# Designing a minibinder against a bacterial acyl-CoA thioester hydrolase

The surface covered by the starting binder was an arginine-rich loop toward the C-terminus of a bacterial acyl-CoA thioester hydrolase, together with a small neighboring turn. It offered positive charges, exposed backbone and proline rings to a helical minibinder of 77 residues.

Target sequence: MKPYKHKVAYYETDRMGITHHSNYIRWMEEARVEFLAQAGFGYEQMEEQGVISPVLSANCNYKRSTTFGDTVSIVVYVKEMSPAKIRMGYKMYNAKTGELCTTGETSHCFIASNGRPIRIKRDMPEFFGKMTELAAEYEEENKK

Starting binder: MSEEEILQELREAIAMLSHLAAMSEDDEEYNRLADAALLVIAIYARVAGLPPDKIGMDEDLKKAAKKYGLEEYLKPR

Predicted structure:
């Protein structure tokens, strides 16, 4: 899976040139959309099937600042795939220095267009299977 | 309790009921929990002032509301 890359815009920074922390949550959403599309499960495809995926939680841990002109490389990974929800992780690196600047986590469920909860394993078995594979890859990499 | 505090508690209830429904392997349990989640969604919409007509058109929701005595939350404001 290719990392998502975002170039920090001037309007995303404060007067000192420091990226405002709120932007990292928006960048996580952008990176997530691209990640799912690369995996074959883009949001447009889900919407056509009557599936909506609300965000249940989102958090960030800010380690190093970024500034105007930096390119941030965002690696998205699946932390956990359960029958009811998915937990996703984000590692954000300065593309020039390779330094880790921010980490994040989001969790999501899925609902049908009529508002009924989706049983991911039962109702979206291909998605569940793919995300479970990706979660296993993440776990194996972090053992090393 | 403020309106925003009520809305937050309703969102948490919806999330919990939806989670339990999504984890259910039994269809009858799933249907009961999913219906409960939909009823709380209808209450949420009424408190938030969202359009109730889309909610009130679901026959399964109307039956569940009647069963639990919650029909007033499906009525337009």
């Amino acid at each position: 899976m290719k990392p998502y890359k975002h170039k920090v815009a001037y309007y995303e920074t404060d007067r000192m040139g420091i990226t405002h922390h709120s932007n990292y949550i928006r960048w996580m959403e952008e990176a997530r959309v691209e990640f799912l599309a690369q995996a074959g499960f883009g949001y447009e495809q889900m919407e056509e099937q009557g599936v909506i995926s609300p965000v249940l939680s989102a958090n960030c841990n800010y380690k190093r600042s970024t500034t105007f002109g930096d390119t941030v490389s965002i690696v998205v990974y699946v932390k956990e795939m359960s029958p009811a929800k998915i937990r996703m992780g984000y590692k954000m690196y300065n593309a020039k220095t390779g330094e880790l600047c921010t980490t994040g986590e989001t969790s999501h469920c899925f609902i049908a267009s009529n508002g009924r909860p989706i049983r991911i394993k039962r109702d979206m078995p291909e998605f569940f299977g793919k995300m479970t594979e990706l979660a296993a890859e993440y776990e194996e990499e972090n053992k090393k | 309790m403020s309106e925003e505090e009520i809305l937050q508690e309703l969102r948490e209830a919806i999330a919990m009921l939806s989670h339990l429904a999504a984890m259910s392997e039994d269809d009858e349990e799933y249907n009961r929990l999913a219906d409960a989640a939909l009823l709380v969604i209808a209450i949420y919409a009424r408190v938030a002032g969202l359009p109730p007509d889309k909610i009130g058109m679901d026959e399964d929701l109307k039956k569940a509301a009647k069963k639990y005595g919650l029909e007033e939350y499906l009525k337009p404001r």

The binder's helix 1 lay against target Pro83, Ala84 and Pro117, while helix 2 ran along Gly115, Arg116, Pro117 and Arg119 and reached Arg122. All structures here were models, so every effect on binding is a prediction, not a measurement. Each variant carried one replacement and was compared with the template, meaning the best design up to that point.

## Helices 1 and 2 along the arginine-rich loop

S18L replaced a small binder serine that rested against target Pro117. The variant ranked worse, and its position on the target was uncertain. Leucine can suit a proline ring, but the model did not show why it failed to help here.

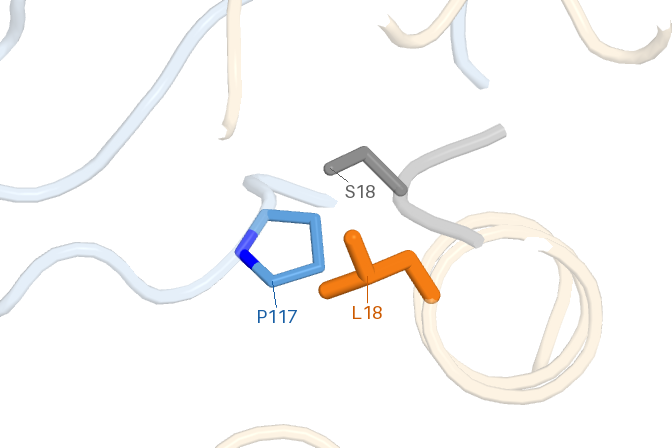
S18L beside target Pro117, with the old side chain in gray, the new one in orange and target residues in blue. Only one of the repeated predictions is pictured each time, with dashes for its possible hydrogen bonds; a bond that most other predictions lack is treated as absent in the text.

H19Y changed a binder histidine that only grazed target Ala84 and Lys85. Predicted binding was weaker. No reliable placement emerged, so it is only a guess that the longer aromatic side chain fitted poorly beside that turn.

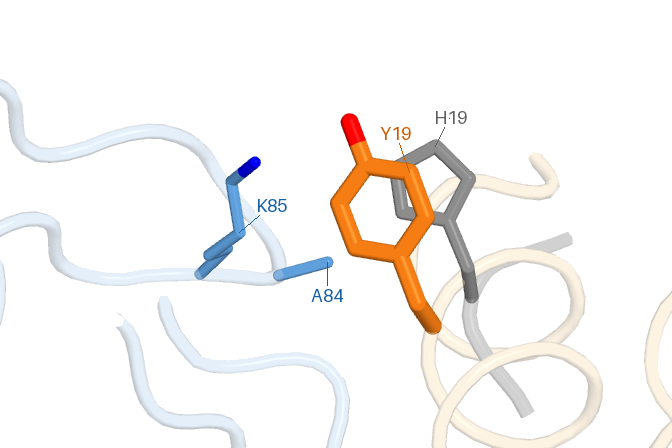
H19Y with target Ala84 and Lys85.

Binder Asp27 formed salt bridges with target Arg119 and Arg122, and D27N removed its charge while keeping its shape. This was predicted to be neutral. Although the binding geometry was uncertain, an amide can still accept hydrogen bonds from arginine, which may have made the charge dispensable.

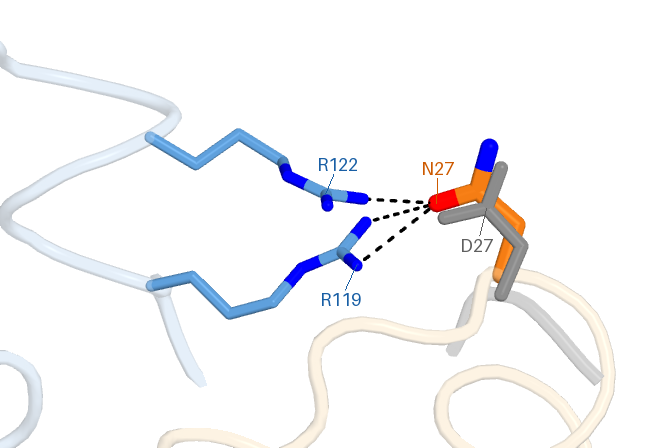
D27N with target Arg119 and Arg122.

Y30S shortened a binder tyrosine that hydrogen-bonded to the backbone of target Pro117 and lay against Arg119. The replacement was predicted to be damaging, and the complex could not be modeled with confidence. Serine keeps a hydroxyl, but probably could neither reach the same backbone nor cover the arginine.

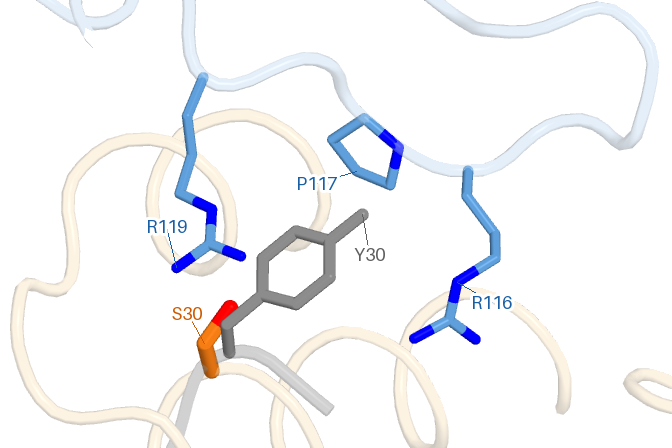
Y30S laid onto the template's pose, with target Arg116, Pro117 and Arg119.

At binder Leu38, which sat against target Gly115 and Arg116, L38F introduced an aromatic ring. The variant ranked about level with the template. Its contacts could not be assigned reliably, but the result suggested some latitude in the shape of this hydrophobic side chain.

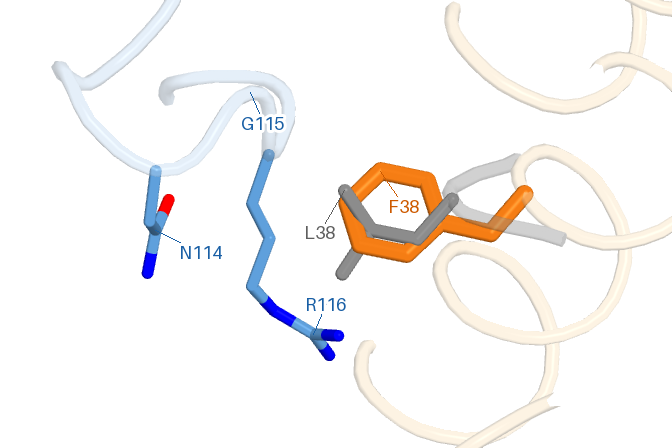
L38F with target Asn114, Gly115 and Arg116.

Y30K put a lysine in place of the tyrosine that engaged target Pro117 and Arg119. It was predicted to be deleterious, with no dependable pose. A positive charge among arginines may be unwelcome, but since serine also ranked worse, loss of the tyrosine itself was the simpler explanation.

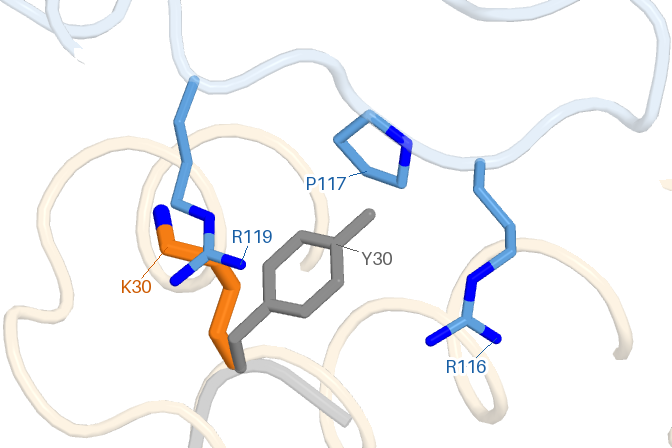
Y30K laid onto the template's pose, with target Arg116, Pro117 and Arg119.

S18F placed phenylalanine where binder Ser18 had touched target Pro117. Predicted binding was essentially unchanged, though the pose remained in doubt. Bulk alone therefore could not explain the leucine result. A flat ring might lie against proline more comfortably than a branched chain does.

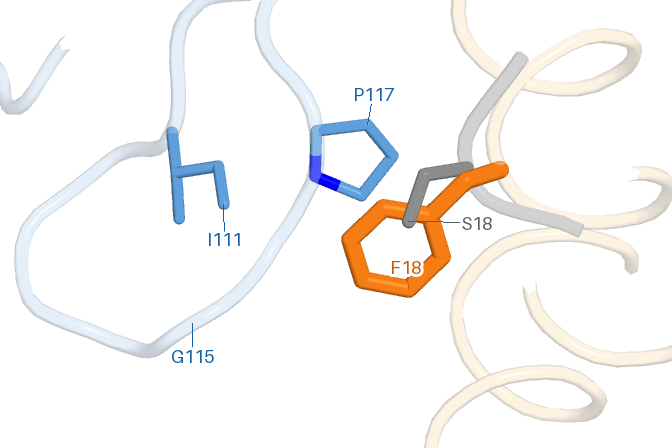
S18F with target Ile111, Gly115 and Pro117.

D27L exchanged the binder aspartate paired with target Arg119 and Arg122 for a nonpolar residue of similar size. This variant ranked worse and had no trustworthy placement. Taken with the neutral asparagine, it suggested that hydrogen bonding to the arginines mattered more than formal charge.

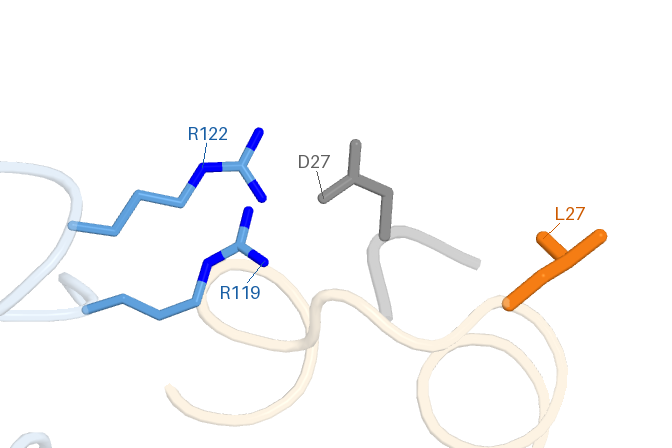
D27L laid onto the template's pose, with target Arg119 and Arg122.

Binder Ala21 packed its methyl group against target Pro117, and A21L enlarged it. The prediction was for weaker binding. The arrangement of the complex was unclear, but leucine may have crowded a spot where helix 1 came close to the proline.

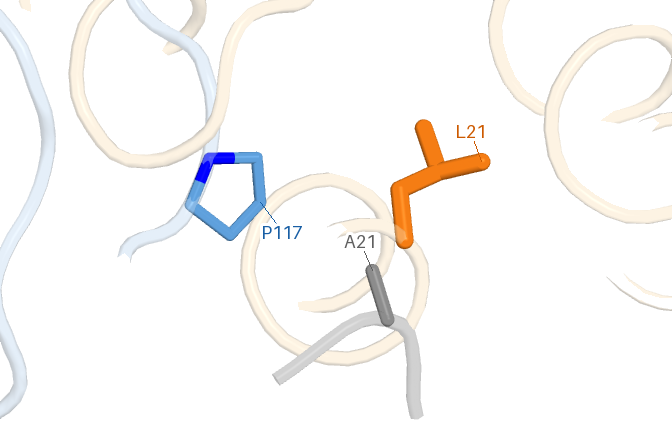
A21L laid onto the template's pose, with target Pro117.

L38I moved the branch point of the binder leucine that covered target Gly115 and Arg116. It was predicted to be tolerated, with no gain. Isoleucine still leaned on Arg116 but no longer on Gly115. As with phenylalanine, a different hydrophobic shape appeared to serve about equally well.

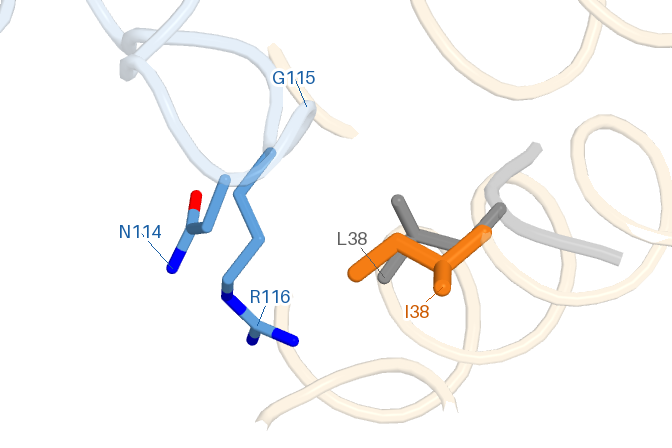
L38I with target Asn114, Gly115 and Arg116.

## The binder's loops and the contact with Arg116

Binder Glu25, in the loop after helix 1, only brushed target Arg119 and Arg122, and E25Q neutralized it. The ranking hardly moved. Glutamine kept a faint contact with Arg122, so the negative charge probably contributed little at this edge.

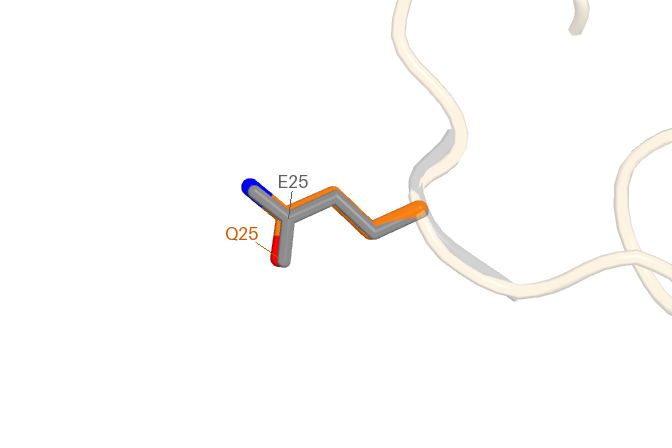
E25Q, with no target residue close enough to be drawn.

E25M made the same glutamate, at the fringe of those arginines, nonpolar. This replacement was predicted to be damaging, and it left the pose uncertain. Since glutamine was tolerated, the loop may simply have preferred a polar residue, although such light contacts could not establish the cause.

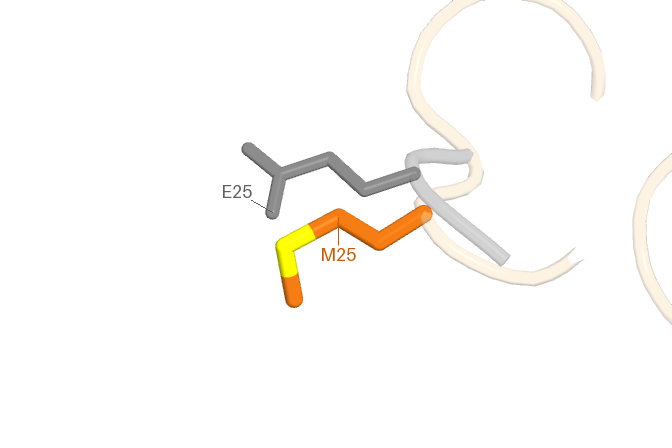
E25M, with no target residue near enough to show.

L50E introduced a negative charge at a binder leucine in the loop after helix 2, which had no steady contact with the target. The change was predicted to be beneficial, and this variant became the template. Glu50 made no lasting contact either, so the interface did not explain the gain. An effect on the loop's shape or the binder's overall charge was possible.

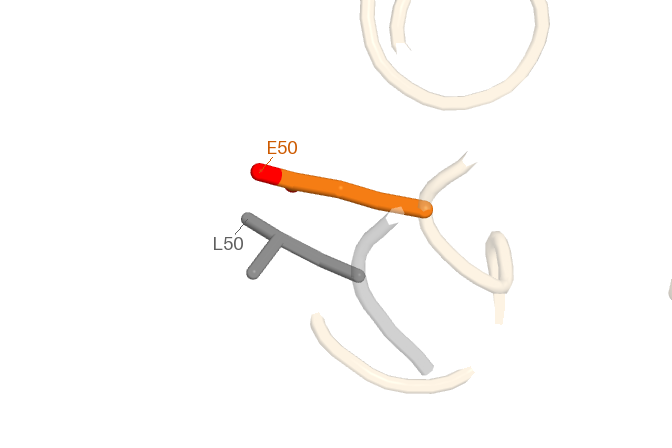
L50E, with no target residue close enough to appear.

On the template carrying Glu50, N31Y replaced a binder asparagine that hydrogen-bonded to target Arg116. Predicted binding was weaker, and no convincing pose was found. Tyrosine can stack with arginine, but it probably could not reproduce the bond made by the compact amide.

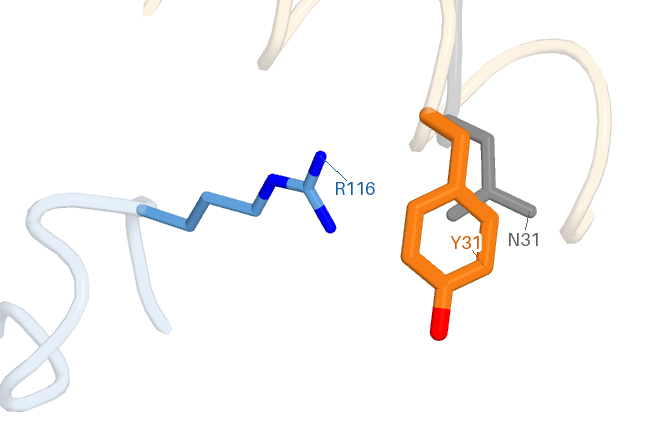
N31Y with target Arg116.

## The loop before helix 3 and the Ala84 contact

I55K put lysine at binder Ile55, a loop residue with no consistent target contact. It was predicted to be strongly advantageous, and the template now carried both L50E and I55K.

Lys55 itself only skimmed target Val55 and Leu56, but the interface changed around it. Binder Lys54 now packed against target Pro54, binder Gly56 formed a backbone-to-backbone hydrogen bond with target Leu56, and binder Met57 rested on that same leucine. Meanwhile, binder Ser18 left target Pro117, and binder Asp58 lost its hydrogen bond and packing with target Asn114. The benefit was therefore probably indirect: removing a hydrophobic, beta-branched residue may have freed the loop to lie along the edge of the target's strand.

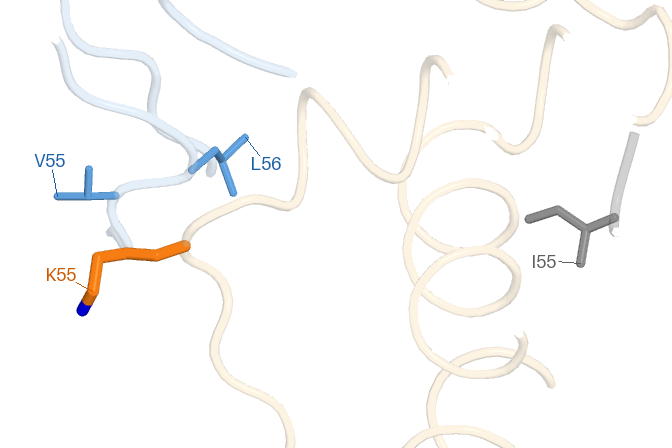
I55K with target Val55 and Leu56, the old binder laid onto the new pose.

A22V added bulk to a binder alanine that packed against target Ala84. The variant ranked far worse. Valine reached Pro117 and Arg119 as well as Ala84, binder Ser18 regained Pro117, and binder Ala34 met Arg116 and Pro117. However, binder Ala21 lost Pro117, and binder Met23 came away from Pro83 and Ala84. Valine seemed to act as a wedge that shifted helix 1, and its poorer fit to helices may have added to the cost. The new contacts did not make up for the disturbed fit.

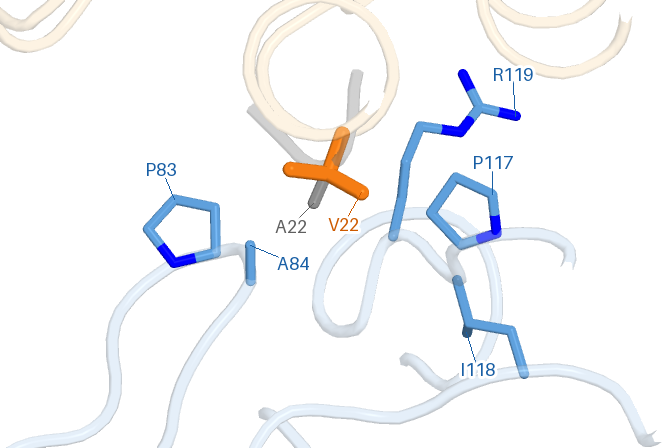
A22V with target Pro83, Ala84, Pro117, Ile118 and Arg119.

K54F replaced the binder lysine that had come to rest on target Pro54. Predicted binding was stronger, and the replacement was kept. Phenylalanine held on to Pro54 and also reached target Leu56, Cys109 and Ile111, while binder Met57 gave up its packing on Leu56. Those target residues formed a nonpolar patch, which an aromatic ring probably covered better than a flexible, charged chain.

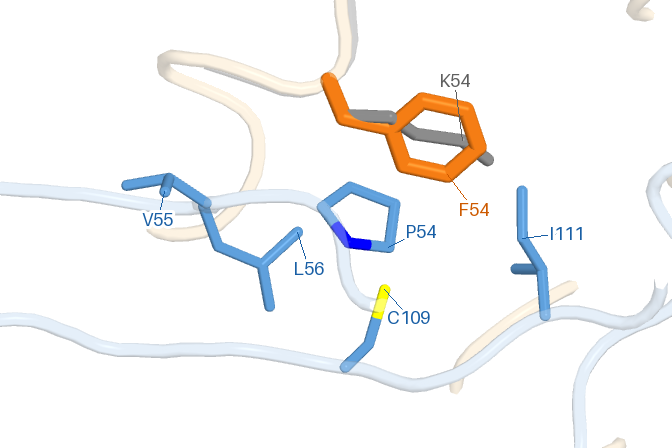
K54F with target Pro54, Val55, Leu56, Cys109 and Ile111.

## The complete interface

The best design combined L50E, I55K and K54F. It ranked far better than the starting binder, and its interface was predicted with confidence.

Final binder: MSEEEILQELREAIAMLSHLAAMSEDDEEYNRLADAALLVIAIYARVAGEPPDFKGMDEDLKKAAKKYGLEEYLKPR

Most of the original helix contacts remained, and binder Glu25 made a backbone hydrogen bond to target Arg122. Beside Phe54, binder Lys55 paired its backbone with that of target Val55, while binder Gly56 and Met57 did so with target Leu56. Binder Asp58 packed against target Leu56 and Ser57, hydrogen-bonded to Ser57 and Ser107, and formed a salt bridge with Lys85.

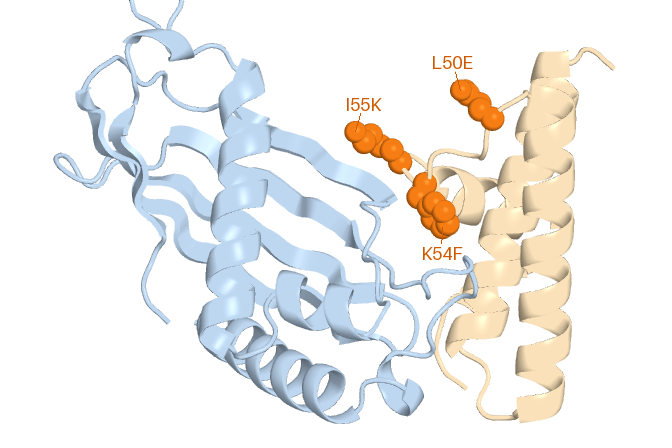
The final complex, with the target in pale blue, the binder in pale orange and the side chains that differ from the start as orange spheres.

## What this target wants from a binder

Along the arginine-rich loop, the predictions favored tyrosine at binder position 30 for target Pro117 and Arg119, aspartate or asparagine at 27 for Arg119 and Arg122, and asparagine at 31 for Arg116. Binder Asp35 also paired with Arg116, and Met23 covered Pro83 and Ala84, but neither was varied. Position 38 accepted leucine, isoleucine or phenylalanine. Positions 21 and 22 did best as alanine, keeping helix 1 close to the target.

On the neighboring surface, the predictions favored an aromatic ring at binder position 54 over the patch formed by target Pro54, Leu56, Cys109 and Ile111, followed by backbone pairing with Val55 and Leu56. Lysine was preferred to isoleucine at binder position 55, and glutamate to leucine at 50, probably for indirect reasons.

The predictions argued against enlarging binder positions 21 and especially 22, removing Tyr30, making 25 or 27 nonpolar, and placing leucine at 18 or tyrosine at 19 or 31. Added hydrophobic bulk was favored only at position 54, where a nonpolar patch on the target lay within reach.